Biochemist: The target is the bacterial flagellar protein FliJ: MKRFSFRLGSMLDYRRYLEKRAQRDLGNAQNEQARRKKVAEELGDKREDISKECSDETFRGIDVPSYHLYTSFLRILNQDLEKAHMSLKQGEEKIRAHEAVLKRKSIEKKSLEILKELQFKEYKLTRERAEQKAIDELVIMRRGYKA

The starting minibinder is: MSPEEVEEVIDRVRERLEVIKEKAVSPEDKEDVRELEEAFEWAVEQYERYGDPEAVALVGLQMYLFVKSNPYLREEADPDMEEKLEEYLEELFE

Predicted starting complex, target first:
């Protein structure tokens, strides 16, 4: 009685590992993008707060040195926001690249899973035929024994 | 795939298996090539007996992926055949 053994089992294990690695890489890229979005959101909120504070102080009669402090800080925030937006765009491209790799690794793994199922189906048929042949041989021997 | 396409895959994969069998050096690579060859001949039997080309495409794709990933064998890669097999197998998935 022979157990089923998939001849490409080591390759299937390797394809499963590659798929899991691609999933992890995509997850890491997604986590990094979430952090980039949070940084951009925080910078945007801060720019809005400083702009409102500057407007309020201007209404109250702001002096020239204080106005220059606000505009200098707003200039720095705008530069930082530009950098954050560039990082977001680069992160989106990285995510698309990781998604393409994951799709490819999933197909490669699934193709071996399907092959394993095809081999298992043939194994079951071969086993069933052997069992039926053994039964038929016992019936023939029983007839001869009683004869 | 059409019967002509299946026969082309069979011929191309058999030819490539013979080449990589000669080029494989490490014991691990030699065992992998032997297993691929055995699996492929089983797949050809499924096609000949039942008319089912699926196993031929599956093992053929795995052979080309093995070749592409191996630094000593990657010159034997066939990107056009690999893409053709991937497209066929995507139809099997959905």
């Amino acid at each position: 009685m022979k157990r089923f053994s998939f001849r490409l089992g080591s390759m299937l294990d390797y394809r499963r590992y590659l798929e899991k690695r691609a999933q992890r890489d995509l997850g890491n890229a997604q986590n990094e993008q979430a952090r980039r979005k949070k940084v951009a959101e925080e910078l945007g909120d801060k720019r809005e707060d400083i702009s409102k504070e500057c407007s309020d102080e201007t209404f109250r009669g702001i002096d020239v040195p204080s106005y220059h402090l606000y505009t200098s800080f707003l200039r720095i925030l705008n530069q930082d926001l530009e950098k954050a937006h560039m990082s977001l765009k680069q992160g989106e491209e990285k995510i698309r690249a990781h998604e393409a790799v994951l799709k490819r690794k999933s197909i490669e793994k699934k193709s071996l899973e399907i092959l394993k199922e095809l081999q298992f189906k043939e194994y079951k048929l071969t086993r069933e035929r052997a069992e039926q042949k053994a039964i038929d041989e016992l019936v023939i021997m029983r007839r001869g024994y009683k004869a | 795939m059409s019967p002509e396409e299946v026969e082309e895959v069979i011929d191309r994969v058999r030819e490539r298996l013979e080449v990589i069998k000669e080029k494989a050096v490490s014991p691990e690579d030699k065992e992998d090539v032997r297993e691929l060859e055995e699996a492929f001949e089983w797949a050809v039997e499924q096609y000949e007996r039942y008319g089912d080309p699926e196993a031929v495409a599956l093992v053929g794709l795995q052979m080309y992926l093995f070749v592409k990933s191996n630094p000593y064998l990657r010159e034997e890669a066939d990107p056009d055949m690999e893409e053709k097999l991937e497209e066929y197998l995507e139809e099997l998935f959905e």

Structural biologist: Every structure and effect on binding here is a prediction model's best guess, not a measurement.

Biochemist: What does L65R, in the binder's third helix, do in the first round?

Structural biologist: The modelled interface deteriorates. Leu65 lies against the target's Arg15 and Glu108, and with arginine the binder has no reliable placement. A positive charge beside Arg15 may be unwelcome.

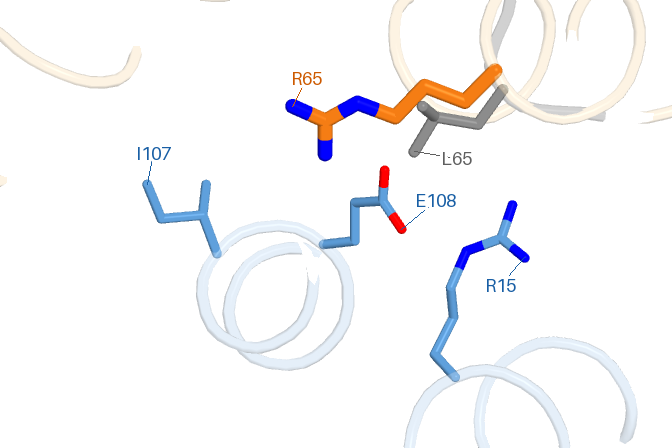
L65R near the target's Arg15, Ile107 and Glu108, with the old side chain gray, the new one orange and target residues blue. In every panel, a dashed line is a polar contact in that particular model; only those that persist from model to model count as bonds in the text.

Biochemist: And Q62W, in the same helix?

Structural biologist: That is a poorer predicted binder. Gln62 hydrogen-bonds to the target's Arg15, Ser111 and Glu108 backbone. Tryptophan leaves the pose uncertain, probably because it is too bulky for this polar spot.

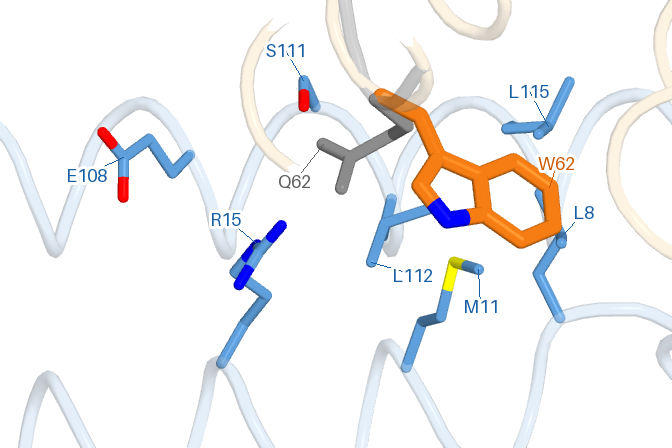
Q62W laid onto the earlier pose, near the target's Arg15, Glu108 and Ser111.

Biochemist: How does A39F fare, in the second helix?

Structural biologist: It comes out behind in the prediction. Ala39 rests against the target's Leu8, whereas the phenylalanine variant has no convincing pose. There may be little room for a ring.

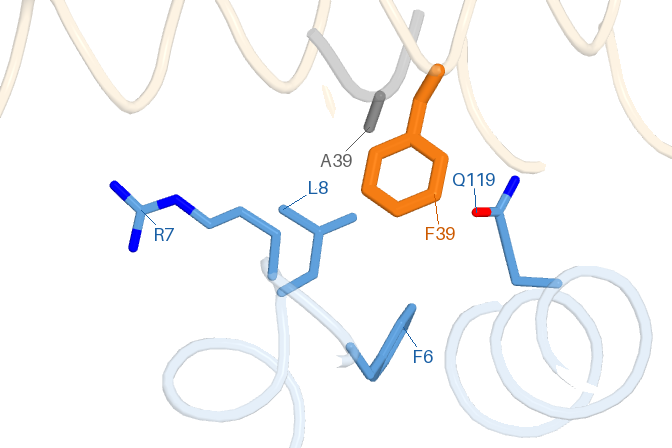
A39F beside the target's Phe6, Leu8 and Gln119.

Biochemist: What about Y50F with Q62R?

Structural biologist: A large predicted loss, with no dependable pose. Tyr50 has no steady target contact, while replacing Gln62 disturbs its hydrogen bonds and puts a positive charge near the target's Arg15. I suspect the arginine, but the effects can't be separated.

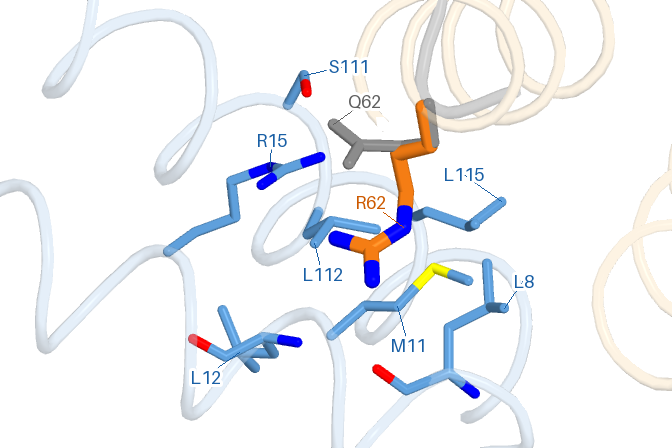
Q62R laid onto the earlier pose, near the target's Met11, Arg15 and Ser111.

Biochemist: What happens with S69E, in the third helix?

Structural biologist: The modelled interface improves greatly, and this becomes the template. Ser69 makes no lasting contact, but glutamate reaches the target's Arg15 to form a salt bridge. The binder's Glu90 also pairs with Lys103. These charge pairs seem to outweigh Glu69's proximity to the target's Glu108 and the loss of Gln62's bond to Arg15.

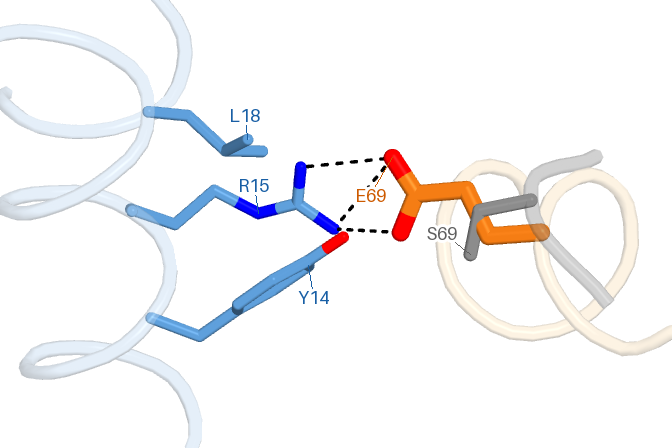
S69E with the target's Tyr14, Arg15 and Leu18.

Biochemist: And L36F, in the second helix?

Structural biologist: It is expected to reduce affinity. Leu36 touches the target's Met11, and phenylalanine adds Leu8, but the binder's Asp32 loses its contact with Met11. The larger ring may gain its contact at a neighbor's expense.

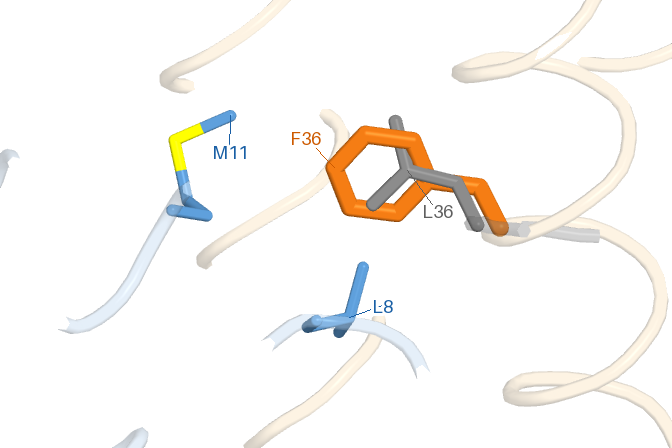
L36F with the target's Leu8 and Met11.

Biochemist: What does A39R do?

Structural biologist: It falls far behind in the prediction. Alanine only grazes the target here, while arginine presses against Phe6 and Leu8 and hydrogen-bonds to Gln119. However, the binder's Asp32 and Leu36 leave Met11, and Glu38 loses its salt bridge to Arg7. Together with A39F, this suggests that position 39 should stay small.

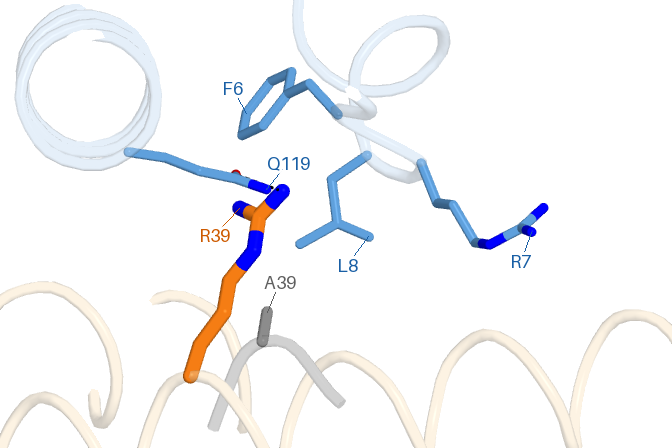
A39R among the target's Phe6, Arg7, Leu8 and Gln119.

Biochemist: How about E69L with E86R, in the third and fourth helices?

Structural biologist: The modelled interface deteriorates sharply. Leu69 gives up the salt bridge to the target's Arg15. Arg86 pairs with Glu108 but now confronts Arg104, the partner of Glu86, and the binder's Glu90 loses Lys103. Either mutation could be responsible, as both remove an acid facing a basic residue.

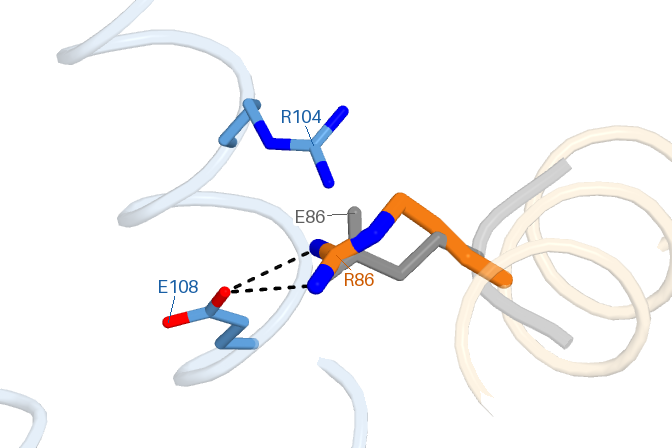
E86R near the target's Arg104 and Glu108.

Biochemist: And W42Y together with L65H?

Structural biologist: A much poorer predicted binder, with no trustworthy placement. In the template, Trp42 covers the target's Leu115, Leu118, Gln119 and Glu122, and Leu65 lies against Arg15 and Glu108. Both replacements are more polar, which might spoil that packing, but neither can be singled out.

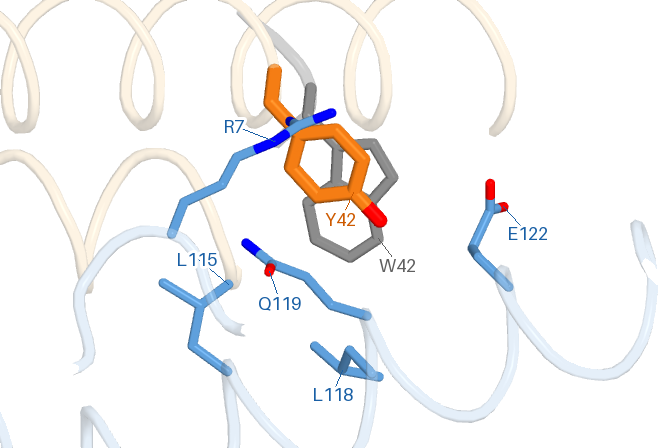
W42Y near the target's Leu115, Leu118, Gln119 and Glu122.

Biochemist: What about W42F, in the second helix?

Structural biologist: That is expected to enhance affinity, and it is carried forward. Phenylalanine covers the same patch without tryptophan's hydrogen bond to the target's Glu122. The binder's Tyr50 now bonds to Glu122, and Glu83 pairs with Arg104. A compact, nonpolar ring may let the helices settle better.

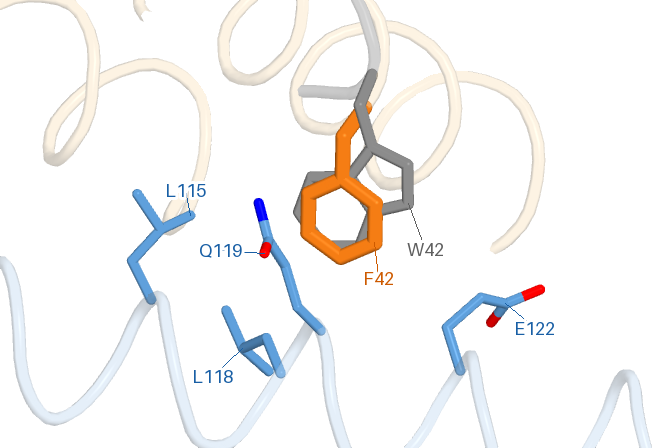
W42F against the target's Leu115, Leu118, Gln119 and Glu122.

Biochemist: What comes of R34Q, in that same helix?

Structural biologist: The prediction is essentially unchanged, so the template stays. Arg34 sits near the target's Arg7, and glutamine removes that like-charge pairing without making a steady contact. Any repulsion there apparently costs little.

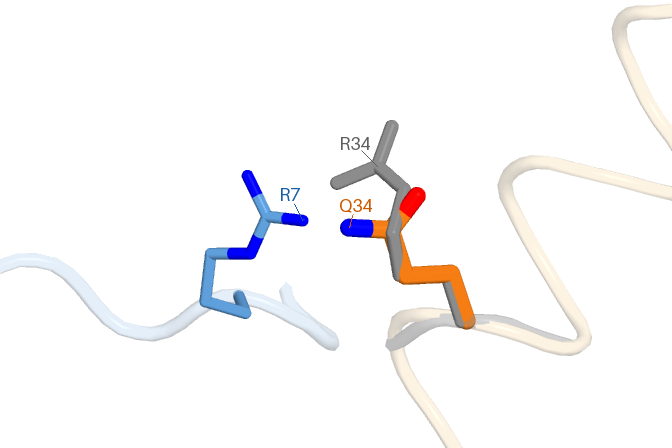
R34Q near the target's Arg7.

Biochemist: And F42K?

Structural biologist: The predicted loss is large. Lysine only brushes the target's Glu122, abandoning the ring's packing on Leu115, Leu118 and Gln119, and the binder's Tyr50 loses its hydrogen bond. An opposite charge seems a poor substitute for covering those leucines.

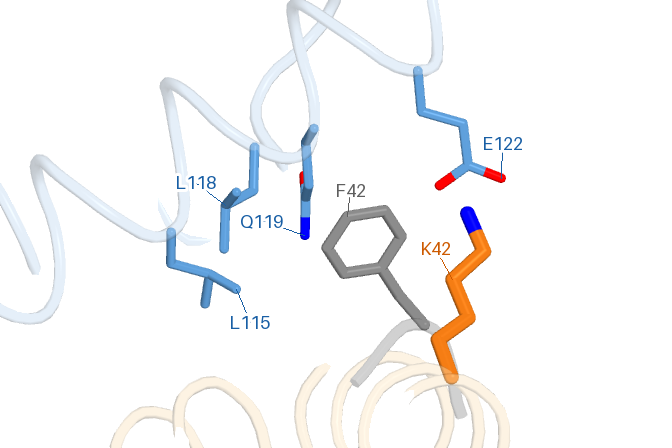
F42K with the target's Leu115, Leu118, Gln119 and Glu122.

Biochemist: How does Y50E with E86L turn out?

Structural biologist: It comes out behind in the prediction. Glu50 loses tyrosine's hydrogen bond to the target's Glu122. Leu86 touches Arg104 and Ile107 but cannot keep the salt bridge to Arg104. Each gives up a polar interaction, so either may contribute.

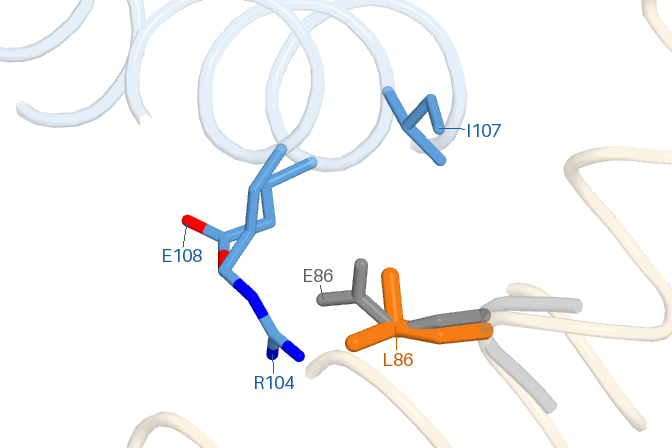
E86L beside the target's Arg104, Ile107 and Glu108.

Biochemist: What about D32M with E35N, both in the second helix?

Structural biologist: A predicted gain, and the pair joins the template. Methionine keeps aspartate's contact with the target's Met11 and is plausibly a better match for that greasy side chain. Asn35 stays against Arg7 and adds a hydrogen bond to its backbone. The binder's Leu36 also meets Leu8, while Gln62 touches Met11 and regains Arg15. The credit belongs to the pair.

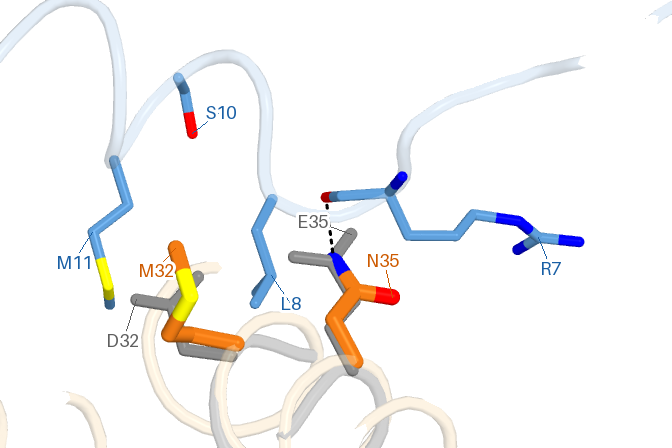
D32M and E35N with the target's Arg7, Leu8, Ser10 and Met11.

Biochemist: And Q62H with F93I?

Structural biologist: The modelled interface holds about level, and the template stays. Histidine retains glutamine's hydrogen bonds to the target's Ser111 and Glu108 backbone, though it only packs against Arg15. In the fourth helix, Ile93 matches phenylalanine's contacts with Ile107, Lys110, Ser111 and Ile114. Both seem to preserve the essential chemistry.

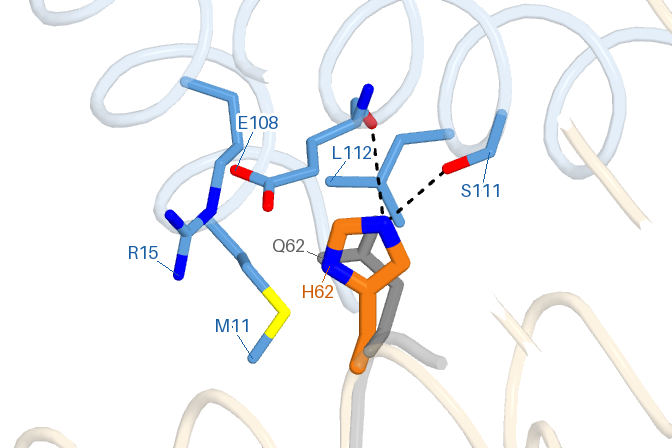
Q62H among the target's Met11, Arg15, Glu108, Ser111 and Leu112.

Biochemist: What if F93I is paired with E86Y?

Structural biologist: It roughly ties with the template in the prediction and isn't kept. Tyr86 trades the salt bridge with the target's Arg104 for a hydrogen bond to Glu108, removing a like-charge pairing. Ile93 keeps most of its packing but loses Ser111, and the binder's Gln62 loses its bonds to Arg15 and Ser111. The changes may offset one another.

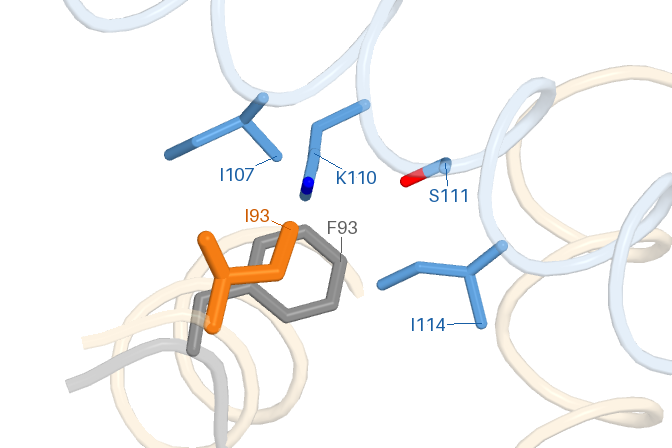
F93I against the target's Ile107, Lys110, Ser111 and Ile114.

Biochemist: What does F42L do?

Structural biologist: It is expected to reduce affinity greatly. Leucine makes no steady contact with the patch that phenylalanine covers, and the binder's Gln46 and Tyr50 both lose their hydrogen bonds to the target's Glu122. Being hydrophobic seems insufficient here without a ring's reach and flat face.

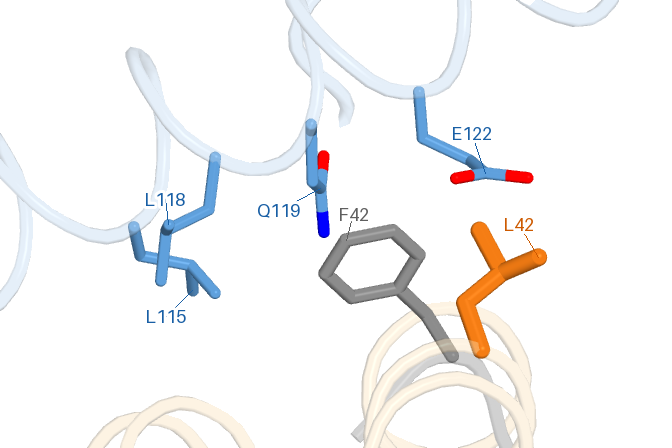
F42L near the target's Leu115, Leu118, Gln119 and Glu122.

Biochemist: Which design is best overall?

Structural biologist: The one carrying S69E, W42F, D32M and E35N. It is a far better predicted binder than the start, with a confidently modelled interface: MSPEEVEEVIDRVRERLEVIKEKAVSPEDKEMVRNLEEAFEFAVEQYERYGDPEAVALVGLQMYLFVKENPYLREEADPDMEEKLEEYLEELFE

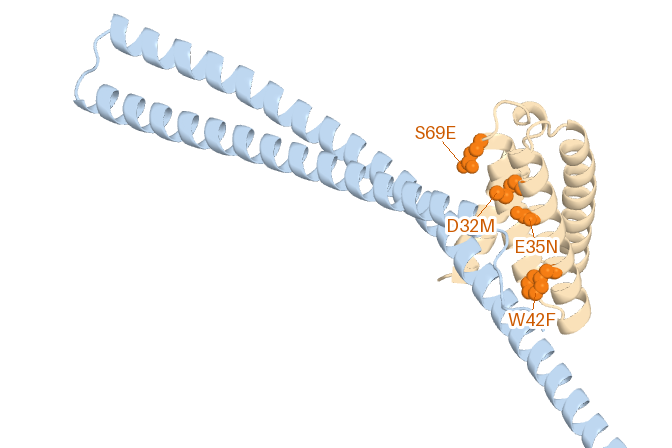
The final complex, with the target pale blue, the binder pale orange and the side chains that differ from the start as orange spheres.

Biochemist: So what does this target want from a binder?

Structural biologist: The predictions favor nonpolar packing flanked by well-placed polar groups. Binder position 42 does best with phenylalanine over the target's Leu115 and Leu118, with Gln46, Arg49 and Tyr50 engaging Glu122. Leu58, Val59 and Phe93 cover the stretch from Ile107 to Leu115, and isoleucine appears acceptable at 93. Position 62 suits a moderately sized hydrogen-bonding side chain, such as glutamine or perhaps histidine, with leucine nearby at 65.

They also favor acids facing the target's basic residues, notably Glu69 at Arg15. Glu38 pairs with Arg7, Glu83 and Glu86 with Arg104, and Glu90 with Lys103, although tyrosine seems tolerated at 86. Met32 and Asn35 together suit the target's segment from Arg7 to Met11.

The predictions argue against extra bulk at 36 and 39, tryptophan at 62, arginine near the target's Arg15, and lysine or leucine in place of the ring at 42. A new contact can be a poor trade when neighboring residues lose theirs.